Editing a nanobody against GPN-loop GTPase 3

The target is GPN-loop GTPase 3 from flowering plants, possibly a single domain of it: MGYAQLVIGPAGSGKSTYCSSLYQHCETVGRTIHMVNLDPAAEHFSYPVSTDIRELISLDDVMEELGMGPNGGLIYCMEHLEDNLDDWLDEQLEGYLDDDYLVFDCPGNFLYSCLCVLNVVVGYVELDYYSYHTWP

The starting nanobody, numbered sequentially along its chain, is: EVQLVESGGGLVQPGGSLRLSCAASDYIGEYYAEGWYRQAPGKGREFVAAILKRGRPIYADSVKGRFTISRDNSKNTVYLQMNSLRAEDTAVYYCAAHRIRRSSSSYWGQGTQVTVSS

In silico complex, binder last:
Amino acid sequence: MGYAQLVIGPAGSGKSTYCSSLYQHCETVGRTIHMVNLDPAAEHFSYPVSTDIRELISLDDVMEELGMGPNGGLIYCMEHLEDNLDDWLDEQLEGYLDDDYLVFDCPGNFLYSCLCVLNVVVGYVELDYYSYHTWP
Amino acid sequence: EVQLVESGGGLVQPGGSLRLSCAASDYIGEYYAEGWYRQAPGKGREFVAAILKRGRPIYADSVKGRFTISRDNSKNTVYLQMNSLRAEDTAVYYCAAHRIRRSSSSYWGQGTQVTVSS
């Protein structure tokens, strides 16, 4: 049985700093944690990413190859995720241990991404709670 | 292999309308965006509009409100209704179908000329 946390918040809410602090704390106490990026528009991370949605679809690739603007490109990414996230994430998670701690770094428009993640994770691990974090 | 054939181009006066069609020779599988690009003389190819698998349309800012993209799945055909045409809409219009990531593939039509002129 594993544990999962969804980290949700708008851009600039301290979400990246929270994820970095959580990773560092888990390293200090010796707890294995896997950071999962679910934002196809993510640029860089201050923590190691074990599973990265940009390997499935990235906004930069969509804008460059299709010529769409950022808003249209993000819509494309989200529909692509809705169709493909279940199978891709299931494949990615097969390698994790039963006691692993997964943290999902969700995009700023989190509602859509959270529903996709919830549909996958419910069949895999017991999801104990949602968490929304605003930097204090 | 999928082939795309455009039709419906022609000469039209400013303010006029045209409807472009793009017929596909076979069903384009999941994850494809089907849409339209255009290339004016001396310019690069630019995005015009696309319709996603679930039917969501995406438009370039320059055509939003004037152009409407739609799809008839029973005919494997995508349409571009172009209203309120302007001289700057003059271009060769290409139909395209795309898949992104790792095994990116694109299918392109041969193009149809649209000329907006008095």
């Amino acid at each position: 049985m594993g544990y999962a946390q969804l980290v949700i918040g708008p851009a600039g809410s301290g979400k990246s700093t929270y994820c970095s602090s959580l990773y560092q704390h888990c390293e200090t106490v010796g707890r294995t944690i896997h950071m999962v990026n679910l934002d196809p528009a993510a640029e860089h991370f201050s923590y190691p990413v074990s599973t990265d949605i940009r390997e499935l679809i990235s906004l930069d690739d969509v804008m460059e190859e299709l010529g769409m603007g950022p808003n249209g490109g993000l819509i494309y990414c989200m529909e692509h995720l809705e169709d493909n996230l279940d199978d891709w994430l299931d494949e990615q998670l097969e390698g994790y241990l039963d006691d692993d701690y997964l943290v999902f770094d969700c995009p700023g428009n989190f509602l859509y991404s959270c529903l996709c993640v919830l549909n996958v994770v419910v069949g895999y691990v017991e999801l104990d709670y949602y968490s929304y974090h605003t930097w204090p | 292999e999928v082939q795309l054939v455009e039709s419906g181009g022609g000469l039209v006066q400013p303010g006029g309308s045209l409807r472009l069609s793009c017929a596909a020779s076979d069903y384009i599988g999941e994850y494809y965006a089907e849409g339209w690009y255009r290339q004016a003389p001396g310019k690069g190819r630019e995005f015009v509009a696309a319709i996603l698998k679930r039917g969501r349309p995406i438009y370039a800012d320059s055509v939003k409100g004037r152009f409407t993209i739609s799809r008839d799945n029973s005919k494997n055909t995508v349409y571009l209704q172009m209203n309120s045409l302007r001289a700057e809409d003059t271009a060769v219009y290409y139909c395209a179908a795309h898949r992104i990531r790792r095994s990116s593939s694109s299918y392109w039509g041969q193009g149809t000329q649209v000329t907006v002129s008095s």

Every structure and binding effect described here comes from calculation rather than experiment.

The nanobody sits on a mostly helical surface. Its framework residues Y37 and F47 meet target L66, G67 and M68. In CDR2, L52 and I58 cover nonpolar surface around target G72, I75 and Y76, while K53 and R54 pair with nearby acids. CDR1 reaches target Y76, D83 and N84, and CDR3 lies against target E65 and L66. Each step edits the incumbent, the best design so far.

Step 1. What does K53V + R56L + R101N do?

Prediction: Affinity falls sharply, and no reliable pose emerges. In CDR2, K53 forms a salt bridge with target D83 and R56 rests on target I75, while R101 in CDR3 grazes target L56. Valine cannot keep the bridge, but the edits cannot be judged separately.

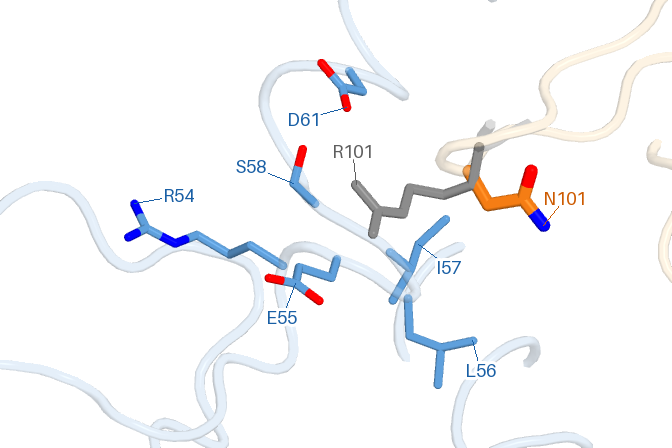
R101N near target R54 to S58 and D61, with the old side chain gray, the new one orange and target residues blue. Dashes in these pictures mark polar contacts in a single prediction; the text follows the consensus of the predictions, so the two can differ.

Step 2. How does K53Y + R102K fare?

Prediction: The variant binds far more weakly and cannot be placed with confidence. R102 in CDR3 only brushes target E55, and lysine keeps its charge. Losing the bridge from K53 to target D83 is the likelier cause.

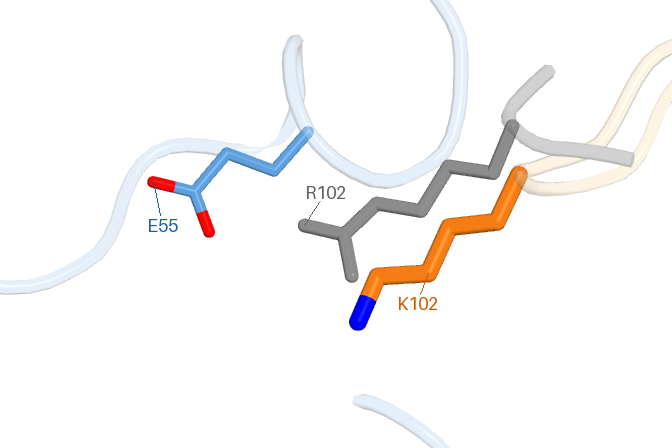
R102K near target E55, overlaid on the earlier pose.

Step 3. What follows from Y31R + I58M + R101K?

Prediction: Affinity drops steeply, leaving the pose uncertain. Y31 in CDR1 packs on target D83 and N84 and hydrogen-bonds to the latter, and I58 covers target M68 and G72. Flexible replacements may fit less well, though the change at the peripheral R101 could also contribute.

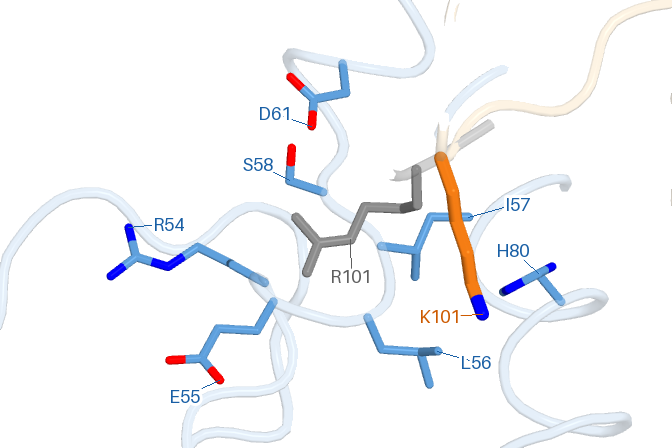
R101K near target R54 to S58, D61 and H80.

Step 4. What about L52W + I100V?

Prediction: Binding is much weaker, with no dependable pose. L52 nestles against target I75, Y76 and E79, where tryptophan may be too bulky. Valine shortens I100, the CDR3 side chain lying on target I57, E65, L66 and Y76.

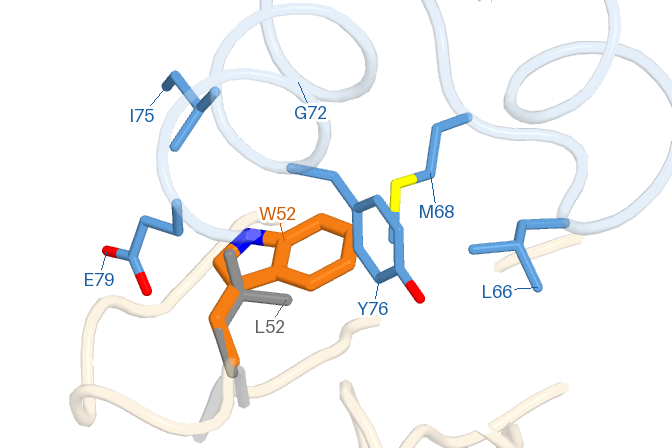
L52W near target I75, Y76 and E79, overlaid on the earlier pose.

Step 5. How does L52N + R54Y + R101I compare?

Prediction: Affinity falls a long way, and the placement is unresolved. Asparagine puts a polar group into leucine's largely nonpolar site, and tyrosine forfeits R54's salt bridges to target E82 and D83. Either could outweigh a change in R101's faint contact.

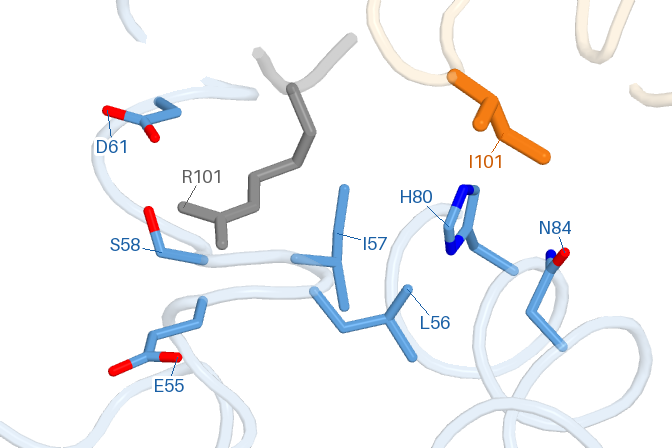
R101I near target E55 to S58, H80 and N84, overlaid on the earlier pose.

Step 6. What does L52V + R101Q give?

Prediction: This variant also binds far more weakly, without a trustworthy pose. Valine is nonpolar but may be too short to span target I75, Y76 and E79. An effect of glutamine at 101 cannot be excluded.

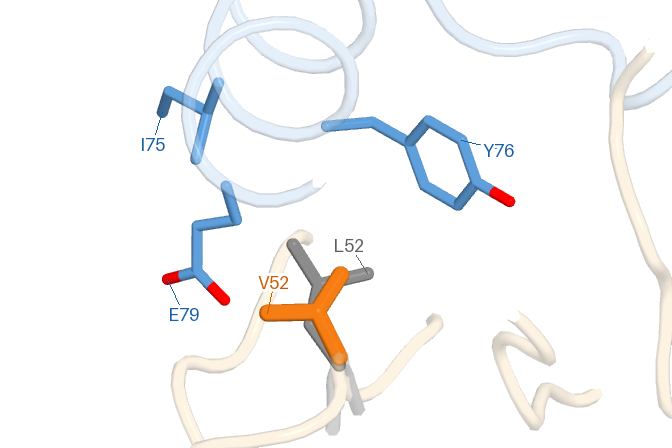
L52V near target I75, Y76 and E79, overlaid on the earlier pose.

Step 7. What does R101Y do alone?

Prediction: The design binds more tightly and becomes the incumbent. Where arginine grazes target L56, tyrosine packs on both L56 and N84. Its broad ring probably buries more surface, even though binder I100 leaves target Y76.

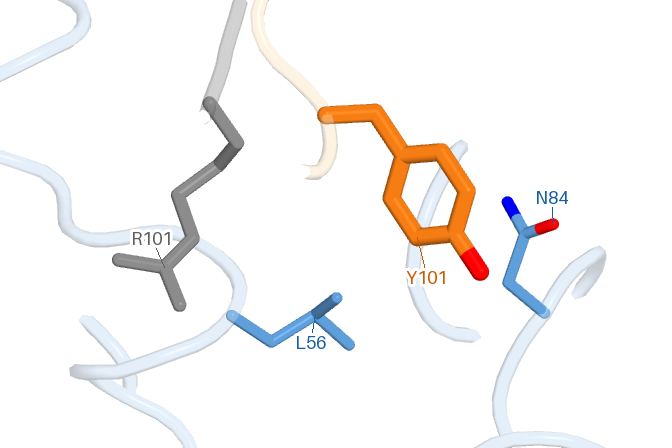
R101Y near target L56 and N84, with the old binder overlaid on the new pose.

Step 8. What comes of Y31E + L52N?

Prediction: Affinity falls heavily, and no clear pose remains. Y31 has no stable contact in this incumbent, which casts suspicion on the loss of L52's packing. Glutamate might also be repelled by this acidic surface.

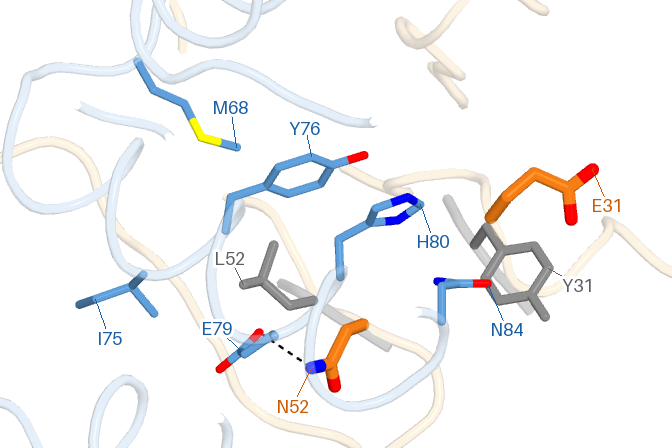
Y31E and L52N near target I75, Y76, E79, H80 and N84.

Step 9. How does Y32L + R56N fare?

Prediction: Affinity is about unchanged, so the incumbent stays. In CDR1, leucine packs on target Y76 and H80, whereas tyrosine only skims H80. N56 trades arginine's contact with target I75 for a hydrogen bond to E79, and binder I100 regains target Y76. These contacts bring no net gain.

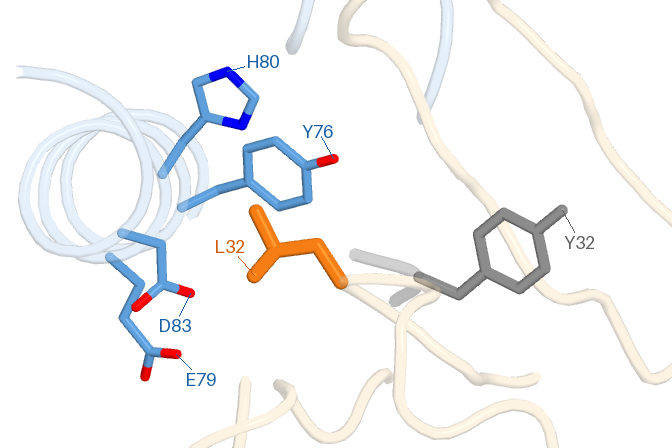
Y32L near target Y76, E79, H80 and D83.

Step 10. What about R56N + S103L + S106I?

Prediction: Affinity rises, and these edits are carried forward. N56 hydrogen-bonds to target E79 and packs against it. Neither CDR3 serine holds a steady contact, but L103 lies on target E65 and L66, and I106 brushes L66. Binder H98 also gains packing and a hydrogen bond with target Y76. Added nonpolar coverage plausibly helps, though no edit is isolated.

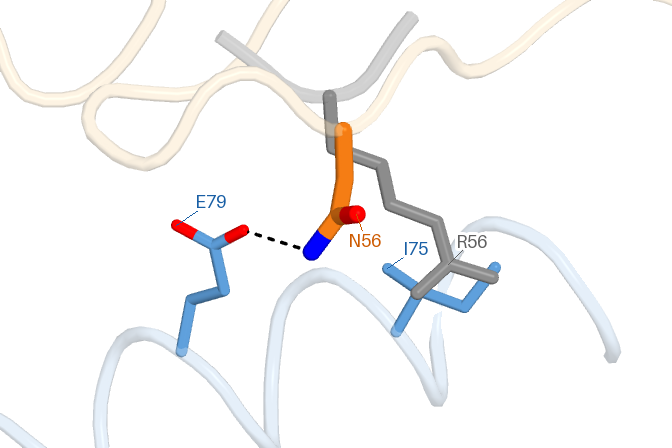
R56N near target I75 and E79.

Step 11. What does Y32L + P57L do?

Prediction: The variant binds more tightly and takes over as incumbent. Y32 by now packs on target Y76, E79 and H80 and hydrogen-bonds to the backbone of the last two, yet leucine keeps only Y76. In CDR2, L57 grazes target I75, where proline has no stable contact. The backbone of binder K53 gains a hydrogen bond to target E79 and binder R102 bridges to target D61, while N56 and L103 lose some packing. The loops may have resettled, but the contacts do not clearly explain the gain.

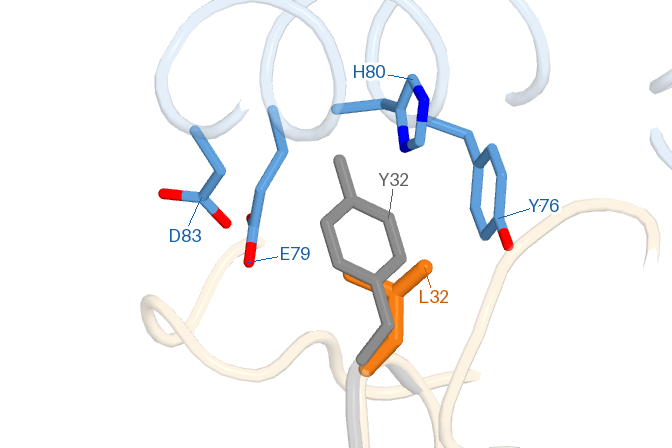
Y32L near target Y76, E79, H80 and D83.

Step 12. How does L52F + Y101L + R102H compare?

Prediction: Binding is weaker. F52 keeps leucine's partners, but the backbones of binder K53 and R54 lose their hydrogen bonds to target E79. Y101 now lies on target I57, V62, Y76 and H80, whereas leucine merely skims N84, and H102 loses the bridge to target D61. Extra packing by L32 and a bridge from K53 to target D83 evidently do not compensate.

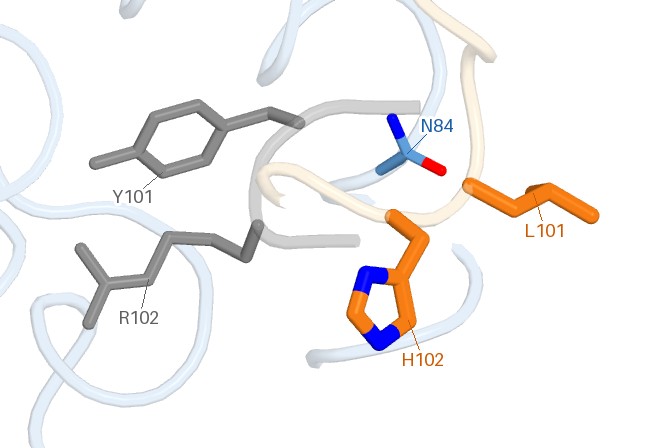
Y101L and R102H with target N84, the old binder overlaid on the new pose.

Step 13. What follows from Y31F + Y101K + R102Y?

Prediction: Affinity holds about level, and the incumbent stays. Neither ring at 31 makes steady contact. K101 only grazes target H80 and N84, and Y102 gives up the bridge to target D61. Binder L32 gains target E79 and H80, and A33 gains target Y76, perhaps offsetting those losses.

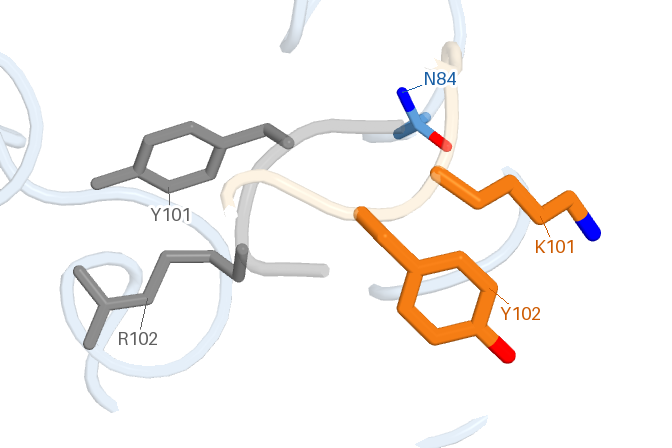
Y101K and R102Y with target N84, the old binder overlaid on the new pose.

Step 14. What does I58L do?

Prediction: Affinity falls. Leucine still covers target M68, G72 and I75 but misses Y76, which binder Y101 also loses. The two side chains are isomers, so isoleucine's branching probably suits this spot better.

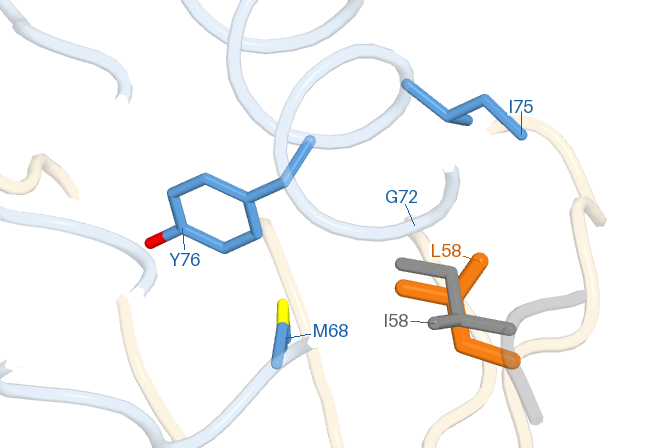
I58L near target M68, G72, I75 and Y76.

Step 15. What about R102I?

Prediction: Binding is essentially unchanged, and the edit is not kept. The salt bridge to target D61 disappears with nothing replacing it, suggesting that it contributes little and is not the reason for the fall in step 12.

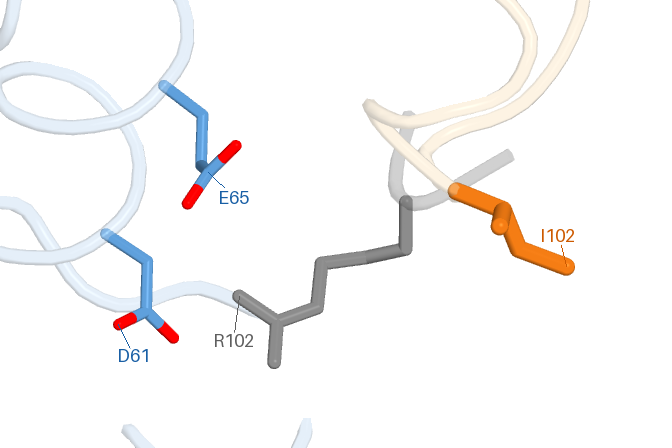
R102I near target D61 and E65.

Step 16. How does R99G + Y101K fare?

Prediction: The design binds more tightly and becomes the incumbent. In CDR3, R99 has no steady contact and glycine just touches target Y76. K101 exchanges tyrosine's packing for a backbone hydrogen bond to target H80. Binder L32 and A33 gain the same packing as in step 13, while K53's backbone bond and R102's bridge go. Glycine may let the loop settle differently, but it is not tested alone.

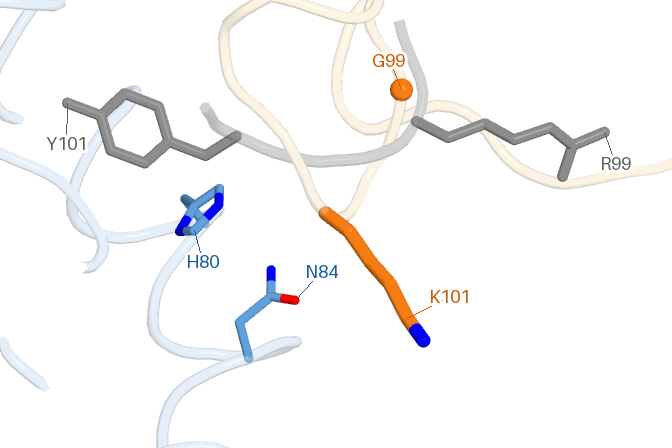
R99G and Y101K with target H80 and N84, the old binder overlaid on the new pose.

The best design overall carries Y32L + R56N + P57L + R99G + R101K + S103L + S106I. It is predicted to bind far more tightly than the start, with a moderately confident interface: EVQLVESGGGLVQPGGSLRLSCAASDYIGEYLAEGWYRQAPGKGREFVAAILKRGNLIYADSVKGRFTISRDNSKNTVYLQMNSLRAEDTAVYYCAAHGIKRLSSIYWGQGTQVTVSS

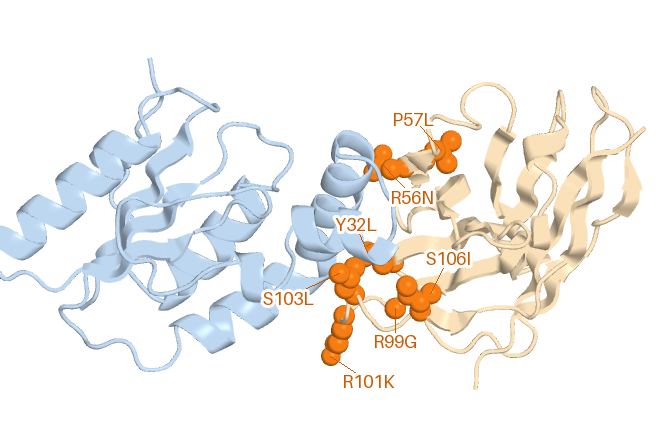
The final complex, with the target pale blue, the binder pale orange and changed side chains as orange spheres.

The predictions favor nonpolar coverage of the target from L66 to Y76, bordered by polar partners for its acids. On the binder, that means Y37 and F47 on target L66 to M68, leucine at 52, isoleucine at 58, and L32, A33, H98 and L103 around target Y76. Positive K53 and R54 suit target E79, E82 and D83, and N56 adds a hydrogen bond to E79. Position 101 does well with tyrosine, or with lysine alongside G99, while 102 tolerates losing its charge.

The predictions disfavor leucine at 58, removing the charge at 53 or 54, and replacing L52. Only the first is tested alone, but every variant with one of these changes is predicted to bind more weakly.